User: The site on this phage head-tail adapter protein from Dielma fastidiosa mixes aromatic rings with charged and polar groups. How can an antibody Fv cover the rings without stranding the polar groups?

Target sequence, possibly a single domain: METTIQLFNEVSLSYDADGNANIADSRTVFAEVCSIGSNEFYKAAVNGLKASKMFRVFFADYHNENMVLFNHEVQAVYRTYYDEKSDKYELYCNEV

Starting Fv, heavy chain (HC) and light chain (LC): VH: EVKLQESGPSLVKPSQTLSLTCSVTGDSVTNGNWSWIRQFPGNRLEYMGFVNINGNTFYNPSLKSRISITRDTSKNQYYLDLNSVTTEDTAVYYCANIPLEYWGQGTTVTVSS VL: DIELTQSPATLSVTPGNSVSISCRASQSVPKTTGRPLLFWYQQKSHESPRLLIKYANILESGIPSRFSGSGSGTDFTLSINSVETEDLAVYFCQQTHKRLLTFGGGTKLEIK

Advisor: It needs to fit the rings and supply partners for any polar groups it buries. Every structure and binding effect here is computed, not measured. Numbering is sequential along each chain; binder residues carry HC or LC, and unlabelled ones are the target's. Each candidate is built on, and compared with, the best design so far.

User: What is the expected effect of LC threonine 32 to tyrosine?

Advisor: It is expected to diminish binding. The threonine, in CDR-L1, rests against Phe58. With tyrosine there is no reliable pose, so crowding by the larger ring is only a guess.

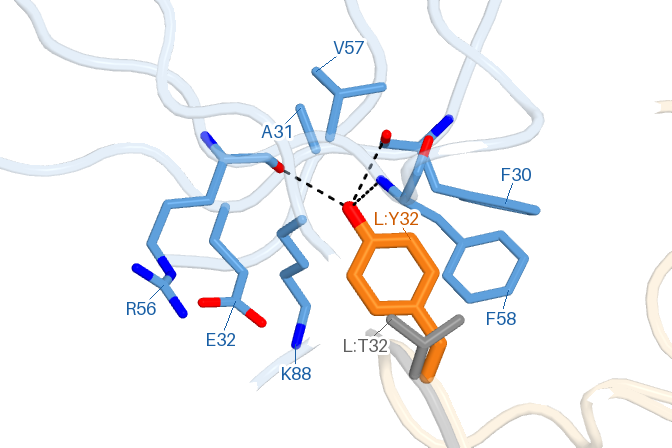
LC threonine 32 to tyrosine near Phe30, Arg56 and Phe58, with the old side chain gray, the new one orange and target residues blue. The close-ups each come from a single predicted structure, whose polar contacts are dashed; some don't hold up in repeat predictions, and the text doesn't count them.

User: Does HC asparagine 52 to tyrosine give a tighter or a looser binder?

Advisor: Looser, by prediction. This CDR-H2 asparagine only grazes Tyr82 and Tyr89. A ring might seem a natural partner for them, but the candidate cannot be placed with confidence.

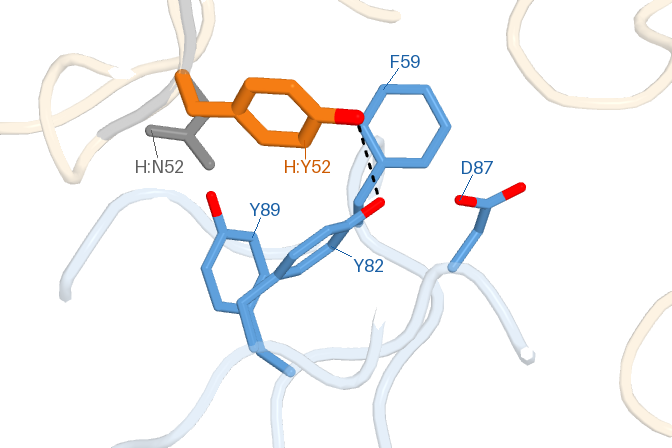
HC asparagine 52 to tyrosine, with Phe59, Tyr82, Asp87 and Tyr89.

User: Does LC arginine 35 to tyrosine make the association less stable?

Advisor: No, predicted stability is about the same. Either side chain lies against Phe30 from CDR-L1, while nearby LC Thr33 loses its hydrogen bond to Lys88. The positive charge appears dispensable, though the replacement is not kept.

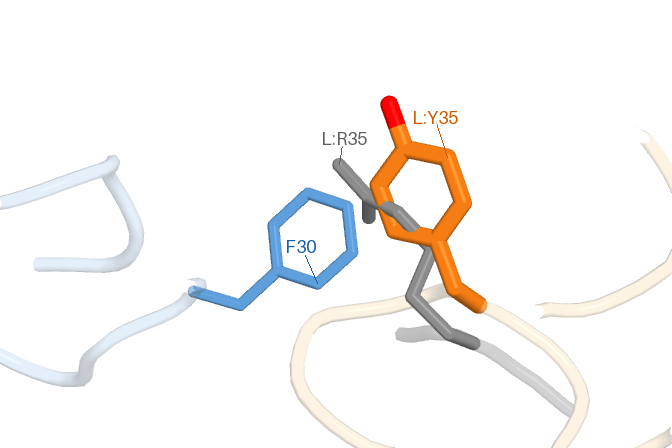
LC arginine 35 to tyrosine beside Phe30.

User: What should I expect from HC threonine 30 to aspartate with HC asparagine 52 to aspartate?

Advisor: They are expected to diminish binding. The originals just brush the target, the threonine at Asn64 and the asparagine at Tyr82 and Tyr89. No dependable pose emerges. Added negative charge may suit this acid-rich site poorly, but neither replacement can be singled out.

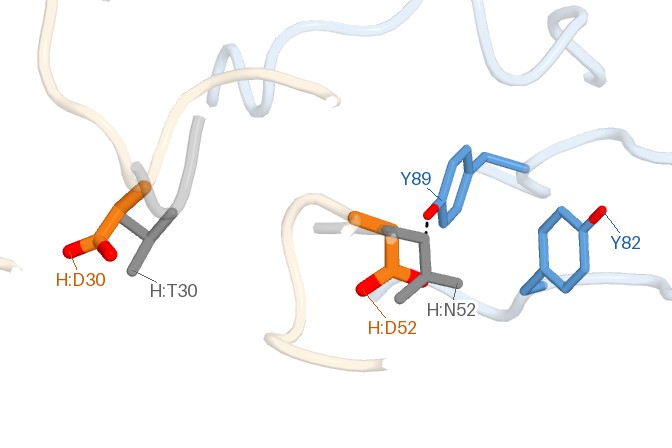
HC threonine 30 and asparagine 52, each to aspartate, with Tyr82 and Tyr89.

User: Is the candidate with HC threonine 30 to glutamate tighter or looser?

Advisor: Neither; predicted affinity roughly matches. A faint contact with Asn64 becomes a hydrogen bond from the binder's backbone. This edge of CDR-H1 seems to tolerate an acid without profiting, so the starting design stays.

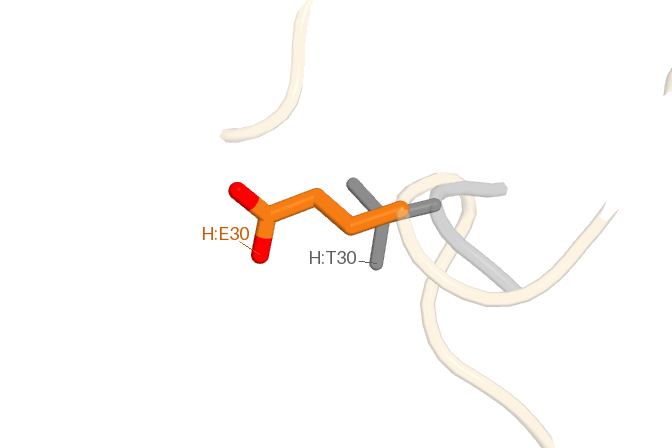
HC threonine 30 to glutamate, with no target residue near enough to draw.

User: Does LC threonine 33 to phenylalanine destabilize the association?

Advisor: No, it is predicted to become more stable. The threonine touches Glu2 and Phe30 and hydrogen-bonds to Lys88. Phenylalanine gives up that bond but lies across Glu2, Phe30, Ala31, Glu32 and Lys88. Even charged side chains have nonpolar stems, and covering this strand surface probably outweighs an exposed hydrogen bond. This becomes the best design so far.

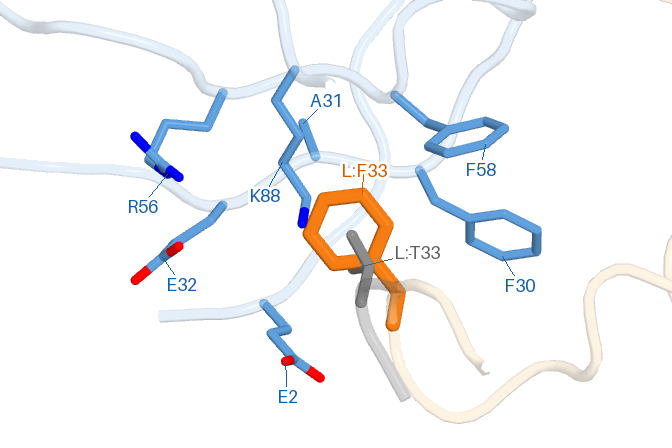
LC threonine 33 to phenylalanine among Glu2, Phe30, Ala31, Glu32 and Lys88.

User: How is HC phenylalanine 58 to arginine expected to affect binding?

Advisor: It is expected to diminish it. The CDR-H2 ring leans on Tyr82 and Glu84. Arginine loses Tyr82 and hardly reaches Glu84, so it apparently surrenders packing without gaining a salt bridge.

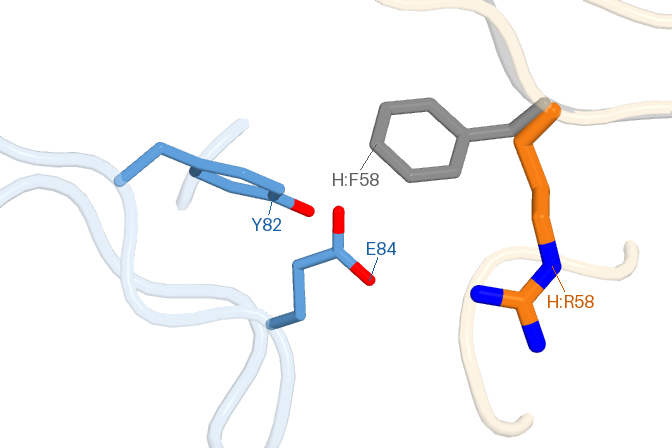
HC phenylalanine 58 to arginine beside Tyr82 and Glu84.

User: Is LC phenylalanine 33 to glutamine, with LC arginine 35 to leucine, tighter or looser?

Advisor: Much looser, in the prediction. Glutamine keeps Glu2, Phe30 and Ala31 and hydrogen-bonds to the Arg56 backbone, but lets go of Glu32 and Lys88. Leucine still meets Phe30. Losing the ring's coverage is a plausible cause, though leucine may contribute.

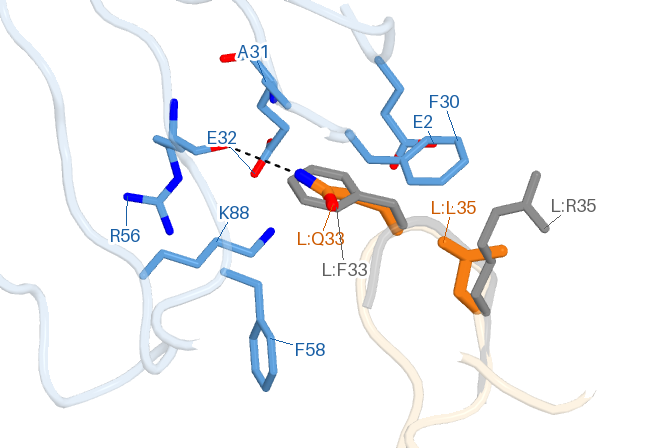
LC phenylalanine 33 to glutamine and arginine 35 to leucine, with Phe30, Glu32, Arg56 and Lys88.

User: Does LC threonine 96 to glycine make the complex less stable?

Advisor: No, computed stability hardly changes. This CDR-L3 threonine skims Phe58 and Phe59. Glycine makes no lasting contact, while LC Tyr55 picks up Phe58. The threonine seems to contribute little, and it stays.

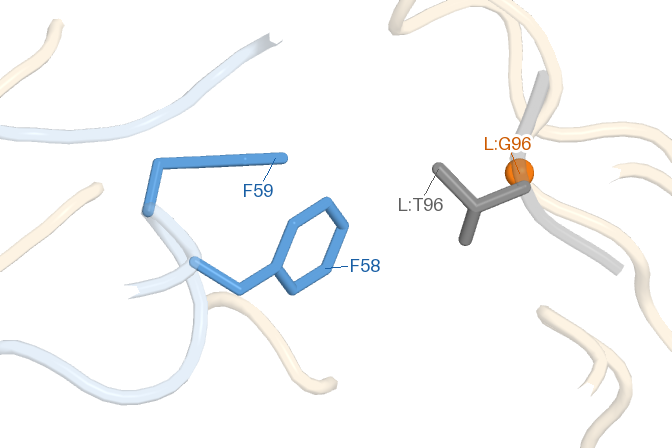
LC threonine 96 to glycine near Phe58 and Phe59.

User: What is the expected effect of HC phenylalanine 50 to arginine plus LC tyrosine 55 to leucine?

Advisor: Binding is expected to diminish sharply. HC Phe50 sits against Phe59, and LC Tyr55 hydrogen-bonds to Asp61, both on the target's helix. The candidate has no trustworthy pose. Putting a charge against a ring or removing the acid's partner could each be costly.

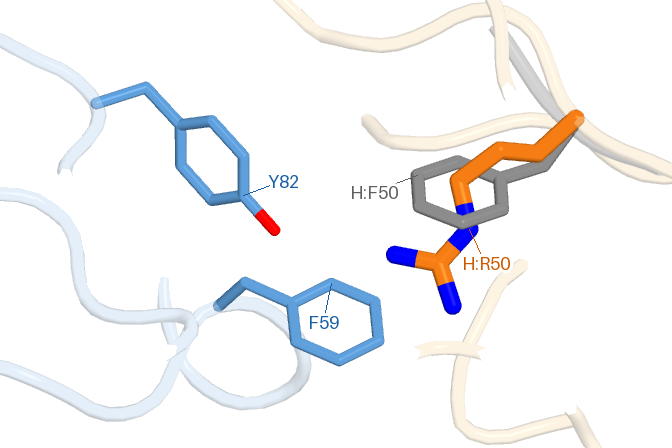
HC phenylalanine 50 to arginine near Phe59 and Tyr82, with the candidate laid onto the earlier design's pose.

User: Does HC isoleucine 53 to serine bind more tightly or more loosely?

Advisor: More loosely, as modelled. From CDR-H2, isoleucine contacts Tyr62, His63, Asn64 and Tyr89, and its backbone hydrogen-bonds to Tyr89. Serine retains only Asn64. HC Asn33 also loses its bond to Tyr89, and HC Phe58 leaves Tyr82 and Glu84, despite some new LC contacts. Nonpolar bulk here probably helps seat the heavy chain.

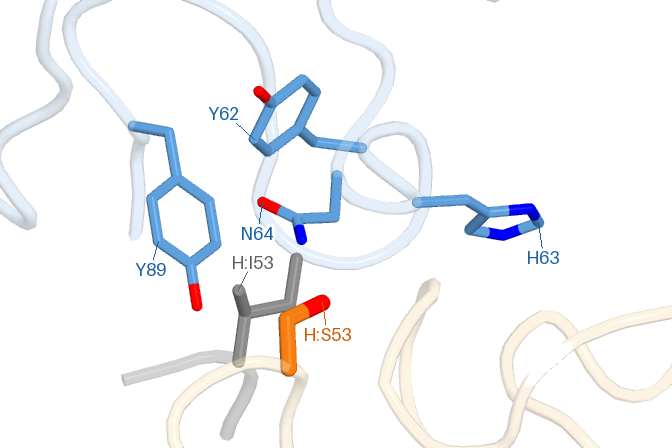
HC isoleucine 53 to serine, with Tyr62, His63, Asn64 and Tyr89.

User: Does LC arginine 35 to histidine leave the association less stable?

Advisor: No, the prediction is a more stable one. Histidine keeps the Phe30 contact. Elsewhere, LC Phe33 reaches Arg56, LC Tyr55 reaches Phe30 and LC Arg99 hydrogen-bonds to Tyr82, while HC Ile53 loses its backbone bond to Tyr89. Since tyrosine brings no gain, aromaticity alone is no explanation; the compact ring may let its neighbours settle closer. This is now the best design so far.

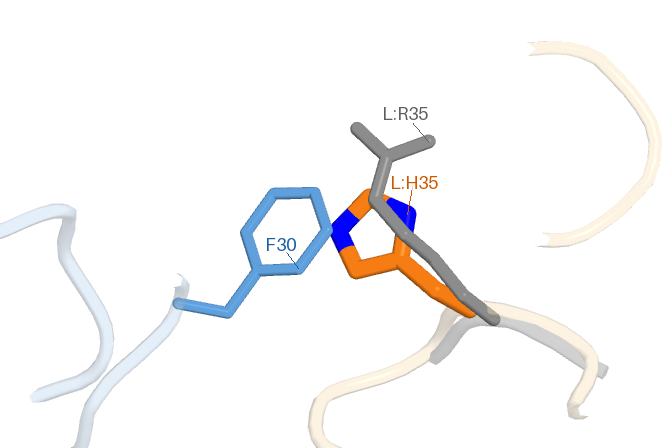
LC arginine 35 to histidine beside Phe30.

User: What is expected of HC isoleucine 53 to threonine with HC isoleucine 98 to phenylalanine?

Advisor: They are expected to diminish binding greatly. Threonine, like serine, holds only Asn64. Phenylalanine, in CDR-H3, keeps Phe59 and Ala60 and adds a bond from its backbone to His63, but LC Arg99 loses its hydrogen bonds to Tyr82 and the Glu84 backbone. The serine result makes threonine a suspect, without clearing phenylalanine.

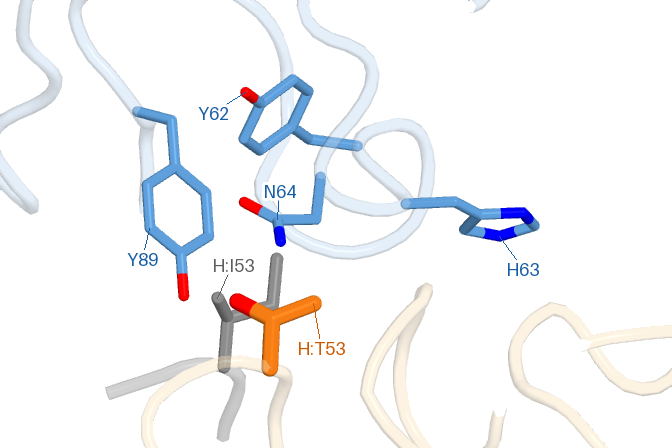
HC isoleucine 53 to threonine, with Tyr62, His63, Asn64 and Tyr89.

User: Is HC isoleucine 53 to leucine tighter or looser?

Advisor: Neither; modelled affinity is similar. Leucine drops His63 and Asn64 but keeps Tyr62 and Tyr89, while HC Asn33 gains packing against Phe59 and LC Tyr55 against Asp61. Nonpolar contact with those target tyrosines therefore looks like this position's main job. Isoleucine stays.

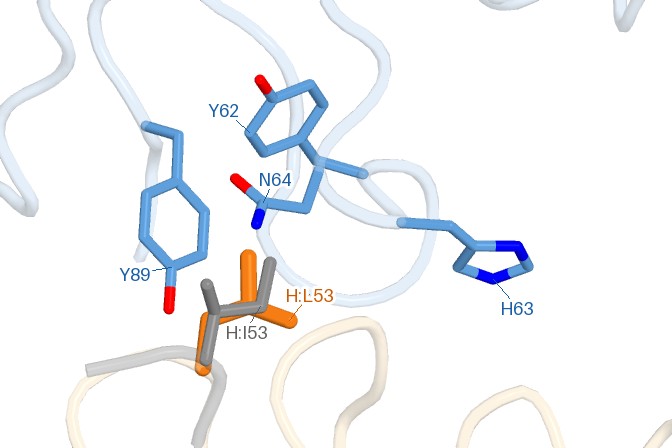
HC isoleucine 53 to leucine, with Tyr62, His63, Asn64 and Tyr89.

User: Does HC asparagine 31 to glutamine, with HC isoleucine 98 to threonine, lower the complex's stability?

Advisor: Yes, it is predicted to be less stable. Glutamine still touches Asn64 but loses the hydrogen bond. Threonine stays against Ala60, bonds to its backbone and makes the backbone bond to His63, yet abandons Phe59. LC Arg99 again loses its bonds to Tyr82 and Glu84. The new polar contacts apparently fail to repay these losses, and either replacement could be responsible.

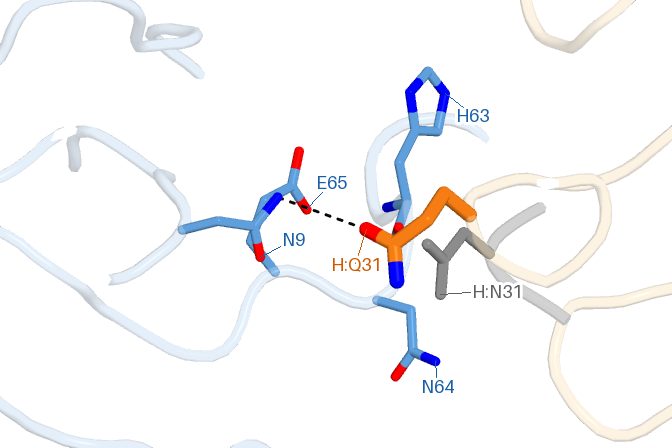
HC asparagine 31 to glutamine near His63, Asn64 and Glu65.

User: What effect is expected from LC phenylalanine 33 to tyrosine with LC tyrosine 55 to leucine?

Advisor: They are expected to diminish binding severely. LC Tyr33 covers much the same surface and hydrogen-bonds to the Arg56 backbone. Leucine keeps Phe30 but cannot bond to Asp61. HC Ile53 regains its bond to Tyr89, and LC Arg99 loses its bond to Tyr82. Both candidates with LC Leu55 fare very poorly, which points to the Asp61 bond, although neither isolates it.

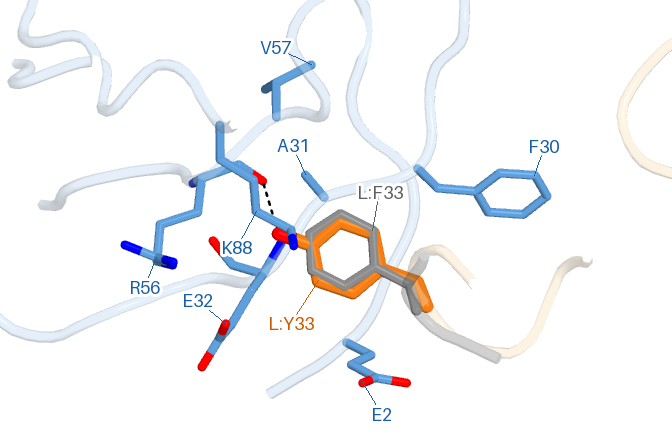
LC phenylalanine 33 to tyrosine among Phe30, Glu32, Arg56 and Lys88.

User: Is HC asparagine 54 to aspartate, with HC isoleucine 98 to leucine, tighter or looser?

Advisor: Tighter, by prediction, and both are kept. The asparagine grazes Tyr82 and Tyr89, the aspartate only Tyr89. Leucine preserves Phe59 and Ala60 and adds the backbone bond to His63, which HC Ile53 stops touching. That bond also appears in the poorer candidates with phenylalanine or threonine here, so it is not sufficient. Leucine may simply fit better, but the credit cannot be divided.

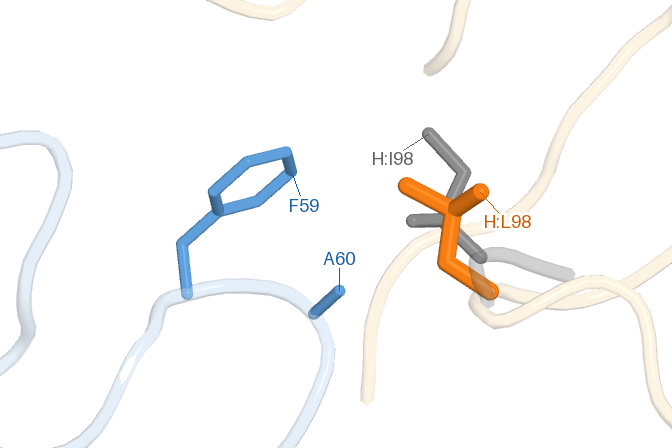
HC isoleucine 98 to leucine beside Phe59 and Ala60.

User: Which design comes out best overall?

Advisor: That one, carrying LC Phe33, LC His35, HC Asp54 and HC Leu98. It is predicted to bind far better than the start, with moderate confidence in the interface.

Final Fv: VH: EVKLQESGPSLVKPSQTLSLTCSVTGDSVTNGNWSWIRQFPGNRLEYMGFVNIDGNTFYNPSLKSRISITRDTSKNQYYLDLNSVTTEDTAVYYCANLPLEYWGQGTTVTVSS VL: DIELTQSPATLSVTPGNSVSISCRASQSVPKTFGHPLLFWYQQKSHESPRLLIKYANILESGIPSRFSGSGSGTDFTLSINSVETEDLAVYFCQQTHKRLLTFGGGTKLEIK

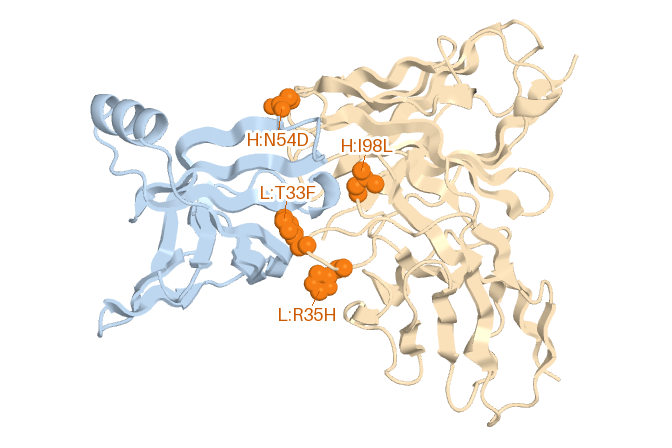
The final complex, target pale blue and binder pale orange, with side chains that differ from the start as orange spheres.

User: What does this target want from a binder?

Advisor: The predictions favor well-fitted nonpolar cover with selected polar partners. On the strands around Phe30, that means phenylalanine at LC 33 and a compact histidine at LC 35, with LC Thr32 and LC Leu37 against Phe58. On the helix, HC Phe50 and an aliphatic residue at HC 98 cover Phe59. Isoleucine or leucine at HC 53 meets Tyr62 and Tyr89, and HC 58 does better as phenylalanine than arginine.

The polar partners present in the final model are HC Asn31 for Asn64, HC Asn33 for the Phe59 backbone, LC Tyr55 for Asp61, and LC Arg99 in salt bridges with Glu84 and Asp87, though none is replaced alone. The predictions argue against tyrosine at LC 32 or HC 52, small polar side chains at HC 53, and probably against removing LC Tyr55 or trading broad packing for an extra hydrogen bond.